The target is a LytTr DNA-binding domain-containing protein from Cohnella.

Target sequence: MQLTVTRDIEGKSGISNLPVRDILFLQSDLTSKWIAVHTLDDQFYIPGTLIYWTEALKQGGYQFEKVDRNIVVHVPRICKMDRIFVKAYFEIETTSQSKSITLSQKHFKLLDKQLRGVQGIVYI

Starting nanobody, numbered sequentially along the chain: DVQLQASGGGSVQAGGSLRLSCVASQNLNRFIQLGWYRQVPGSQRERVALIVREEPSYAGSVEGRFTISRDNAKNSIYLQMNNLKPEDSAVYYCRAAGAGSYWGQGTQVTVSS

The predicted pose of the binder on its target:
Amino acid sequence: MQLTVTRDIEGKSGISNLPVRDILFLQSDLTSKWIAVHTLDDQFYIPGTLIYWTEALKQGGYQFEKVDRNIVVHVPRICKMDRIFVKAYFEIETTSQSKSITLSQKHFKLLDKQLRGVQGIVYI
Amino acid sequence: DVQLQASGGGSVQAGGSLRLSCVASQNLNRFIQLGWYRQVPGSQRERVALIVREEPSYAGSVEGRFTISRDNAKNSIYLQMNNLKPEDSAVYYCRAAGAGSYWGQGTQVTVSS
Repeated sequence: MQLTVTRDIEGKSGISNLPVRDILFLQSDLTSKWIAVHTLDDQFYIPGTLIYWTEALKQGGYQFEKVDRNIVVHVPRICKMDRIFVKAYFEIETTSQSKSITLSQKHFKLLDKQLRGVQGIVYI
Repeated sequence: DVQLQASGGGSVQAGGSLRLSCVASQNLNRFIQLGWYRQVPGSQRERVALIVREEPSYAGSVEGRFTISRDNAKNSIYLQMNNLKPEDSAVYYCRAAGAGSYWGQGTQVTVSS
């Protein structure tokens, strides 16, 4: 399944198709009506609300979970959890430029429960 | 310990194809991340392609040209490399990571113009 996206918030870059499996997390801008769609190396945009897209993706059979007011994560893409800085990562070898999400302690515990059965999750 | 044995490298002209293989000594399902990395002397090892759980992803420089796959019955990870460019020349390392982190010994890929 694919999502229609743009590379800019004004749509001037034109339309691209992004596999939903490549989405790491969605991030809304609290002051505008666009959503950043984060992949491992890139960032795209869709219009609308996090509530709308979260529901649409869940009904499509994808496991997306709200983890902040403005962040929805694709749970199967998480592979590393940082207990000290309360972060989730999407690759094992991380740098300061790697994609990550910062979580509340509450949402960290919720994700931890969802990840209990997954072999090989790295905790640091 | 888990051993990873990489193979399939070689020399090829630009535009050619190669298929890399990596055989693990244990079942791949224990690893949350499988992947291929590459390194040119004097540079840091860079990510080429990953499988996280069942989902593949690619570095932008190889998107559309390379395909990562796995065969659980053979405990093997593959990298199909098409439309090769001289910039793809490197030592390629397979990796299995999760509960432990393991690297293959590397296999040289050389693409001539």

All structures and binding changes here are computed predictions, and none is confirmed by measurement.

## Design 1: R95Y

R95Y, in the binder's CDR3, is predicted to be unfavorable for binding. Neither the starting nanobody nor this aromatic variant docks in a reliable position, so contacts cannot explain the difference. The start remains the current lead.

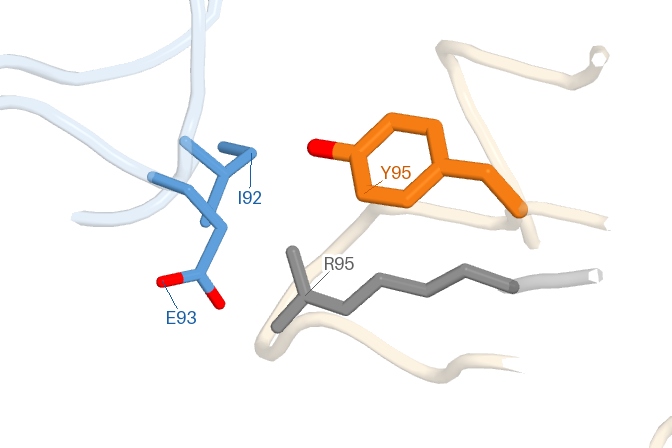
R95Y by target I92 and E93, with the old side chain gray, the new one orange and target residues blue. Here and below, any dashes link polar atoms that lie close in one sampled model; the text follows the consensus of the predictions, so the two can differ.

## Design 2: I32L, G98I

Given I32L in CDR1 and G98I in CDR3, the binder is expected to bind worse. One replacement moves a branch and the other adds bulk at a flexible glycine, but neither can be blamed individually.

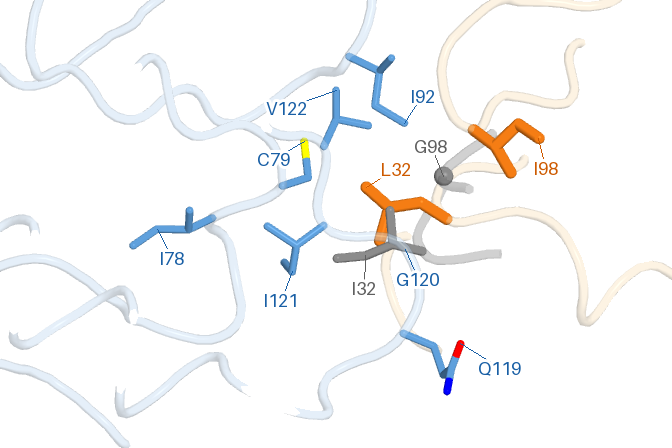
I32L and G98I, with target residues including C79, I92 and I121.

## Design 3: N29L, R53L

The variant with N29L in CDR1 and R53L in CDR2 seems, by prediction, to bind less strongly than the current lead. Two polar side chains become greasy, and the docking stays uncertain.

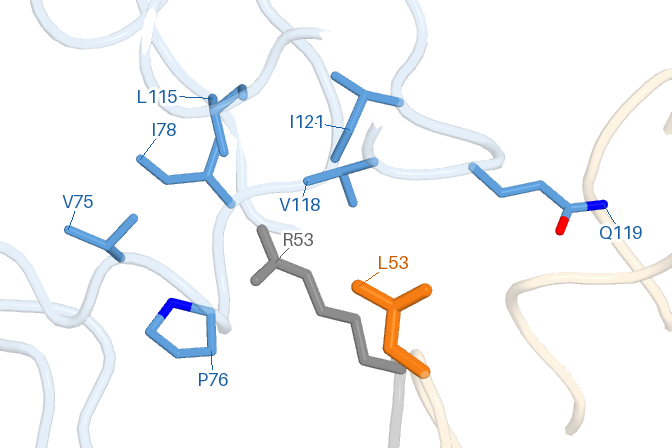
R53L, with target residues including P76, I78 and V118.

## Design 4: I32L, Q33E

For I32L with Q33E, the predicted verdict is an impaired binder. The pair reshapes CDR1 and adds a negative charge, with no dependable contacts to interpret.

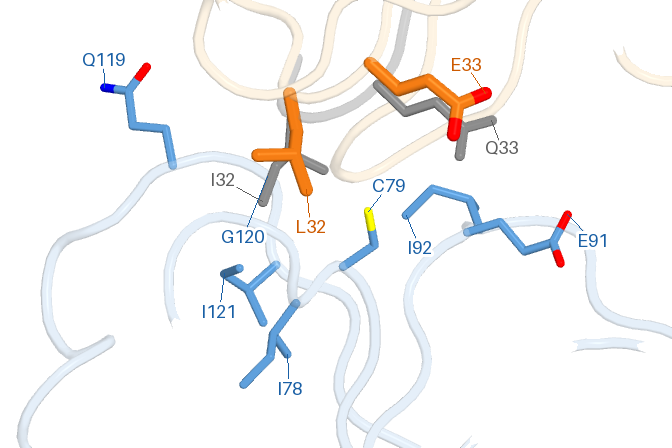
I32L and Q33E, with target residues including C79, E91 and I92.

## Design 5: R53H, S57N, R95K, G98R

Combining R53H, S57N, R95K and G98R is computed to hurt binding. Shuffling polar and positive groups across CDR2 and CDR3 leaves the binder's placement unresolved.

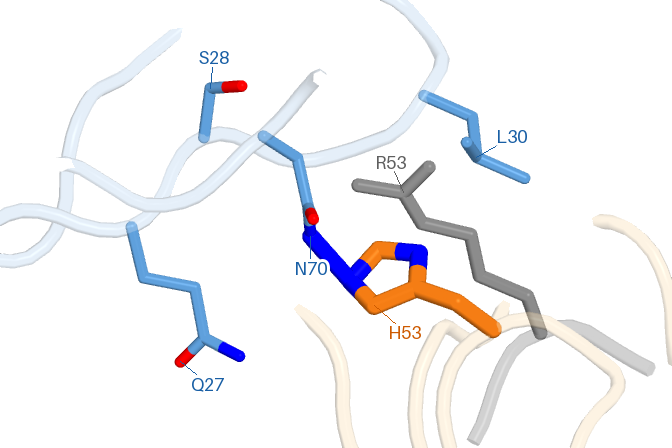
R53H by target Q27, S28, L30 and N70, with the old binder overlaid on the new pose.

## Design 6: I32F, Q33R, L50R, R53L

With I32F, Q33R, L50R and R53L, the nanobody is predicted to bind worse. CDR1 gets bulkier and CDR2's arginine shifts position, again without a trustworthy complex.

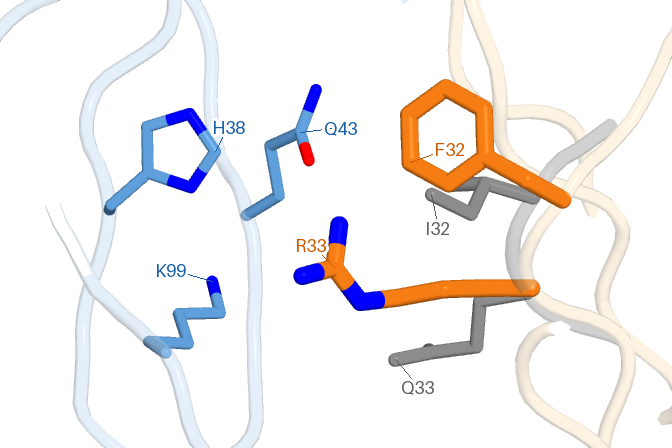
I32F and Q33R by target H38, Q43 and K99, with the old binder overlaid on the new pose.

## Design 7: S101F

The S101F variant appears in the model to bind less strongly than the current lead. On this background, adding the ring to CDR3 does not settle the docking.

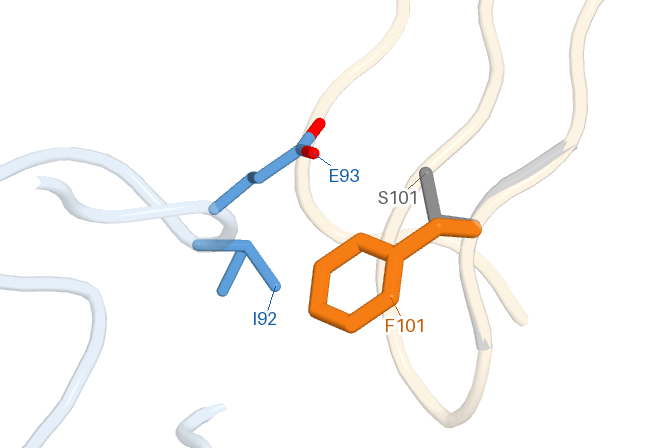
S101F by target I92 and E93, with the old binder overlaid on the new pose.

## Design 8: Q33M, A97T

Q33M with A97T earns a prediction of impaired binding. CDR1 loses an amide and CDR3 gains a branched side chain, but the structure is too uncertain to supply a reason.

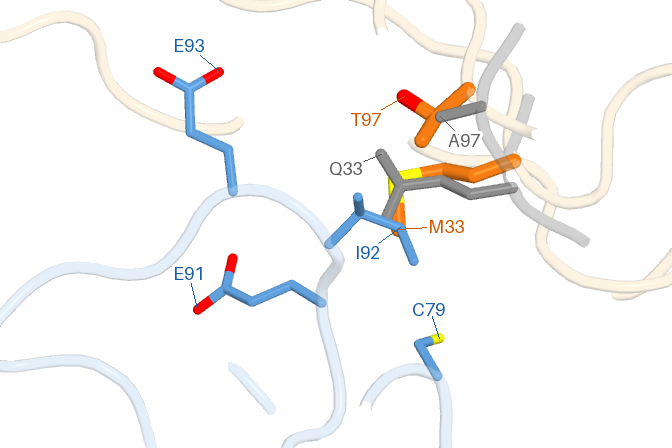
Q33M and A97T by target C79, E91, I92 and E93.

## Design 9: R95L

R95L is predicted to favor binding, and becomes the current lead. The binder now docks convincingly, with L95 resting against E93 in a target loop. Nearby, binder S101 hydrogen-bonds to E93, and binder Q33 to the backbone of target I92. Leucine may fit here more easily than tyrosine, though that one contact does not explain its advantage over arginine.

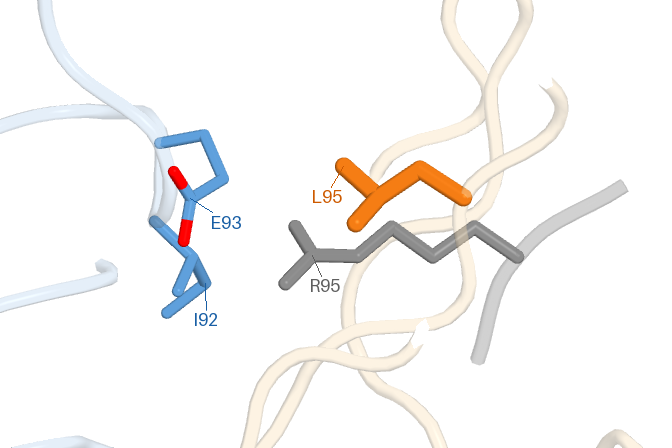
R95L by target I92 and E93.

## Design 10: Q33F, S57N, A99S, S101A

Given Q33F, S57N, A99S and S101A, the binder is expected to bind far worse, and its docking becomes unreliable. Binder S57 and A99 only graze the target, whereas Q33 and S101 supply hydrogen bonds that phenylalanine and alanine side chains cannot make. Losing those is a plausible cause, but no replacement is isolated.

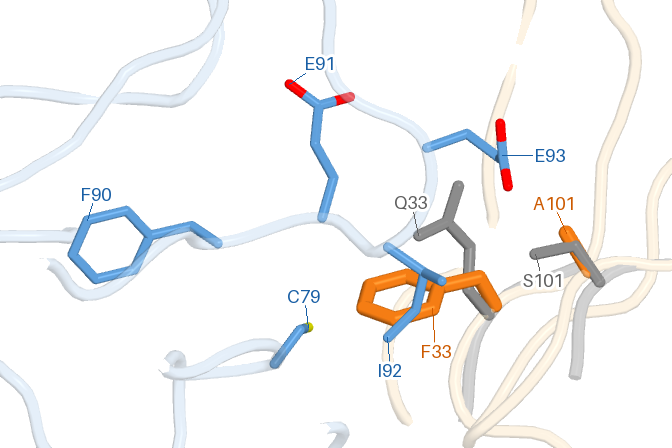
Q33F and S101A by target C79 and F90 through E93, with the variant overlaid on the earlier pose.

## Design 11: S101T

The S101T variant seems, computationally, to bind much less strongly than the current lead. Serine's hydrogen bond to target E93 gives way to an uncertain complex. Threonine keeps the hydroxyl, so its branch next to the backbone may be what disturbs the fit.

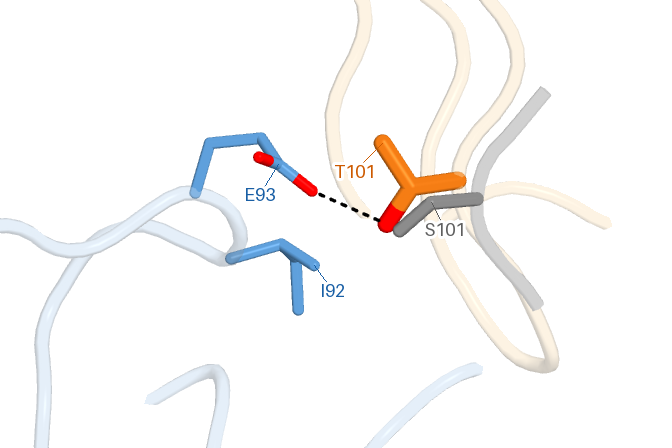
S101T by target I92 and E93.

## Design 12: L50F, V52I, R53S, S57N

The predicted verdict on L50F, V52I, R53S and S57N is a badly impaired binder, with no settled placement. Three of these CDR2 positions make only glancing contact, but binder R53 hydrogen-bonds to the backbone of target P76 and I78. Serine is probably too short for that, although the three enlarged side chains could also interfere.

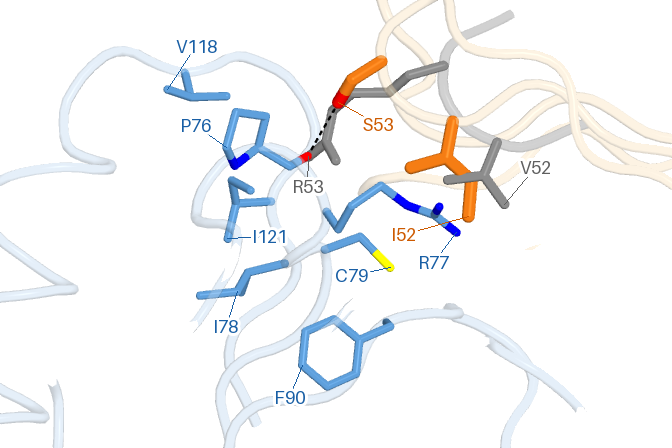
R53S and V52I, with target residues including P76, I78 and C79.

## Design 13: R30K, E55Y

R30K with E55Y is predicted to be strongly favorable, and the pair joins the current lead. Binder position 30 makes no lasting contact with either residue. At 55, glutamate merely brushes target R21, while tyrosine lies against R21, H74, P76 and R77. An aromatic face suits proline, histidine and the flat ends of arginines, making this the likelier contributor, though it is not tested alone.

Elsewhere, binder I32, L50 and R53 gain packing against target I121, L40 and P76 respectively, while L95 and S101 lose theirs against E93.

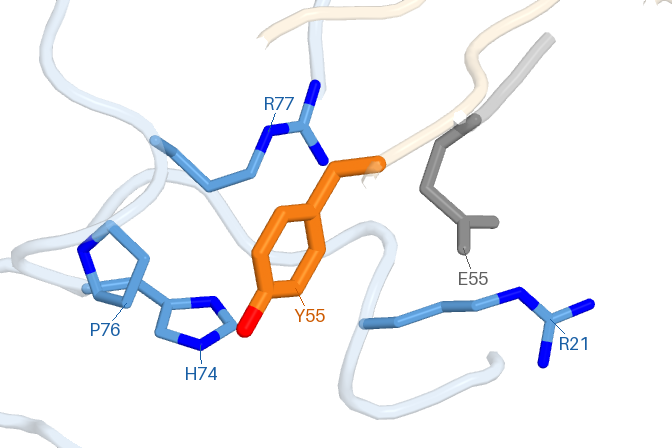
E55Y by target R21, H74, P76 and R77.

## Design 14: I32L

With I32L alone, the binder is predicted to bind worse. Leucine keeps isoleucine's contacts with target C79, I92 and G120 but misses I121, while binder L95 regains its packing on E93. The two isomers differ only in branching, which suggests that this patch is sensitive to shape.

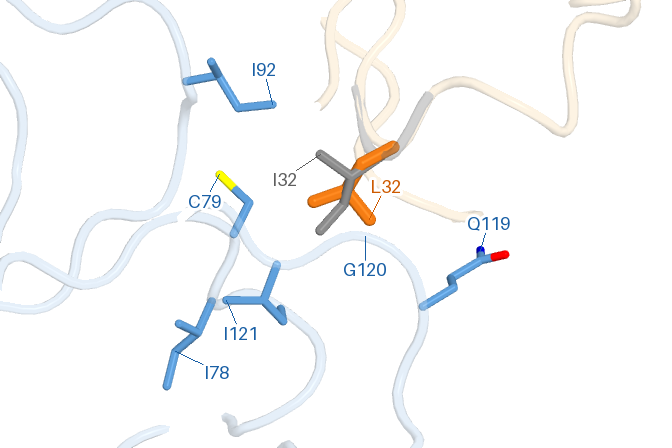
I32L, with target residues including C79, I92, G120 and I121.

## Design 15: L28I, Y55F, L95R, S101F

The variant with L28I, Y55F, L95R and S101F is modelled as binding more strongly than the current lead, and takes its place. Binder position 28 has no stable contact before or after. F55 keeps tyrosine's partners, so the hydroxyl looks dispensable. The restored R95 forms a salt bridge with target E93, which leucine was by now only grazing. F101 trades serine's hydrogen bond to E93 for hydrophobic contact with target I92 and V122.

There are losses too: binder L50 stops packing on target L40, and R53 gives up its backbone hydrogen bonds. No single replacement can take the credit. Still, R95 and F101 appear together in the unfavorable design 7, so their value evidently depends on the rest of the binder, perhaps on the ring at 55.

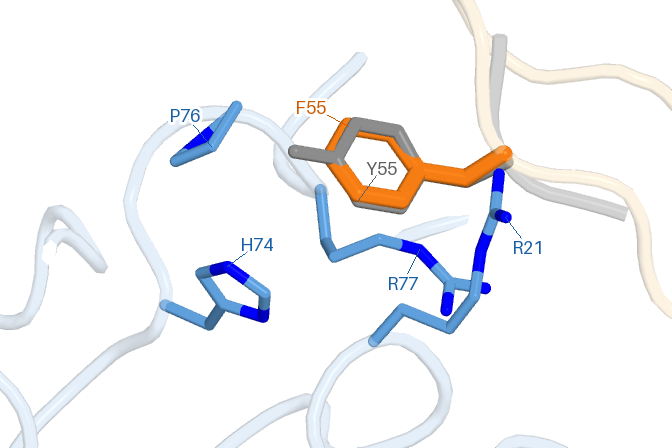
Y55F by target R21, H74, P76 and R77.

## Design 16: R95Y

On this background, the predicted verdict for R95Y is a severely impaired binder. The salt bridge to target E93 goes, and reliable docking with it. Since leucine can support a complex without that bridge, the rigid ring's bulk may matter as well as the lost charge.

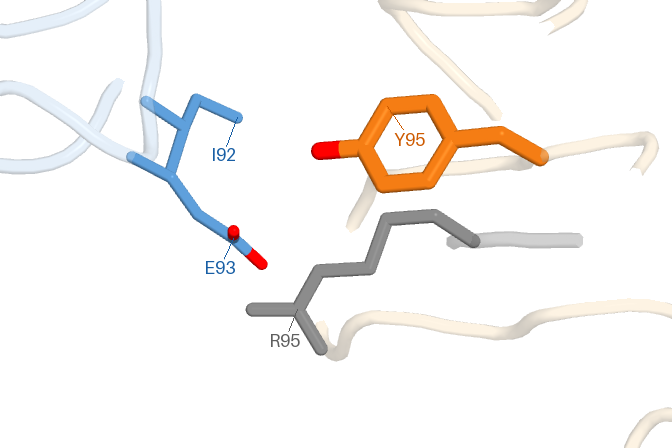
R95Y by target I92 and E93.

## Design 17: E54Q

E54Q is predicted to be neutral for binding, and is not carried forward. Neither side chain at this CDR2 position steadily touches the target, which is consistent with its charge mattering little.

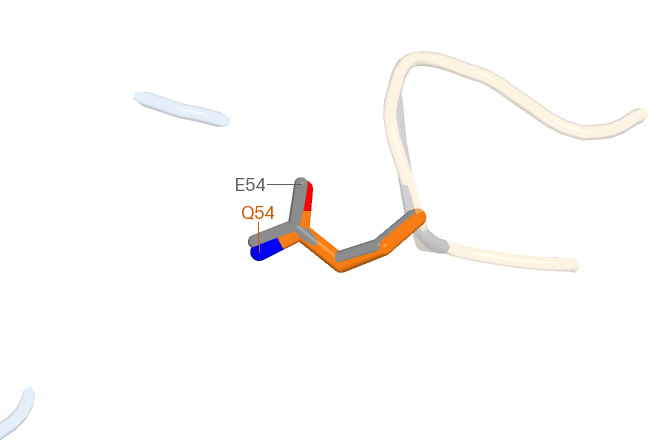
E54Q, with no target residue close enough to draw.

## Design 18: I32Y, R95Y

Given I32Y and R95Y, the binder is expected to bind far worse, with no credible docked position. Tyrosine may crowd the spot where binder I32 meets target C79, I92 and G120. However, R95Y is already very damaging alone, so the effect of I32Y stays unknown.

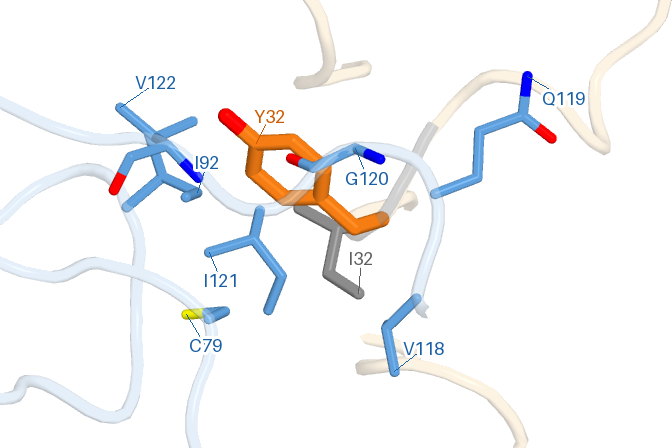
I32Y, with target residues including C79, I92 and G120, and the variant overlaid on the earlier pose.

## Design 19: F55D, S57L

The variant with F55D and S57L seems, by prediction, to bind much less strongly than the current lead. Binder D55 forms a salt bridge with target R77 but abandons R21, H74 and P76. L57 touches R77, losing serine's hydrogen bond to it and its contact with target L40. Binder I32 and V52 also come away from target I92 and C79 respectively. One new charge pair apparently cannot make up for these combined losses.

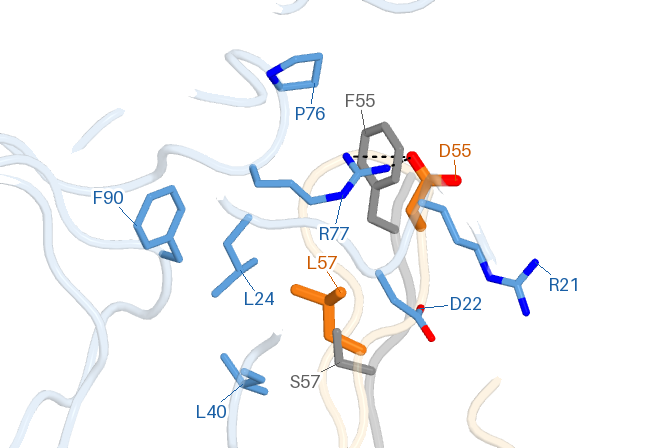
F55D and S57L, with target residues including R21, L40, P76 and R77.

## What the target wants

The best overall is design 15, predicted to bind far better than the start. Its net replacements are L28I, R30K, E55F and S101F.

Final sequence: DVQLQASGGGSVQAGGSLRLSCVASQNINKFIQLGWYRQVPGSQRERVALIVREFPSYAGSVEGRFTISRDNAKNSIYLQMNNLKPEDSAVYYCRAAGAGFYWGQGTQVTVSS

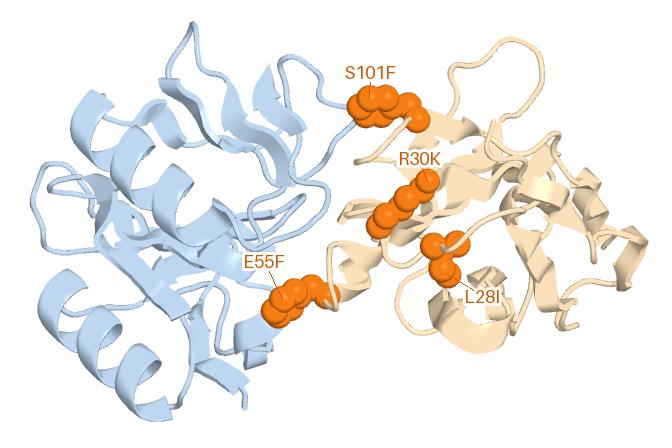
The final complex, with the target pale blue, the binder pale orange and side chains that differ from the start as orange spheres.

The predictions favor an aromatic ring at binder position 55, covering target R21, H74, P76 and R77, with a small polar S57 beside it to hydrogen-bond to R77. Around target C79, I92 and V122, they favor hydrophobic packing from binder I32, V52, A97 and F101, the last only in a supportive background. Binder R53 rests on target P76 and V118.

The target's acidic residues pair with positive or hydrogen-bonding groups in the model. Binder R95, Q33 and framework Y37 converge on E93, with Q33 also bonding to the backbone of target I92. Framework R47 forms salt bridges with target D41 and E91, although neither framework position is varied here.

The predictions argue against tyrosine at binder position 95, leucine at 32 and threonine at 101, each unfavorable on its own. They also discourage trading the ring at 55 and the serine at 57 for aspartate and leucine. Even beside the target's arginines, broad aromatic contact appears preferable to an acidic side chain.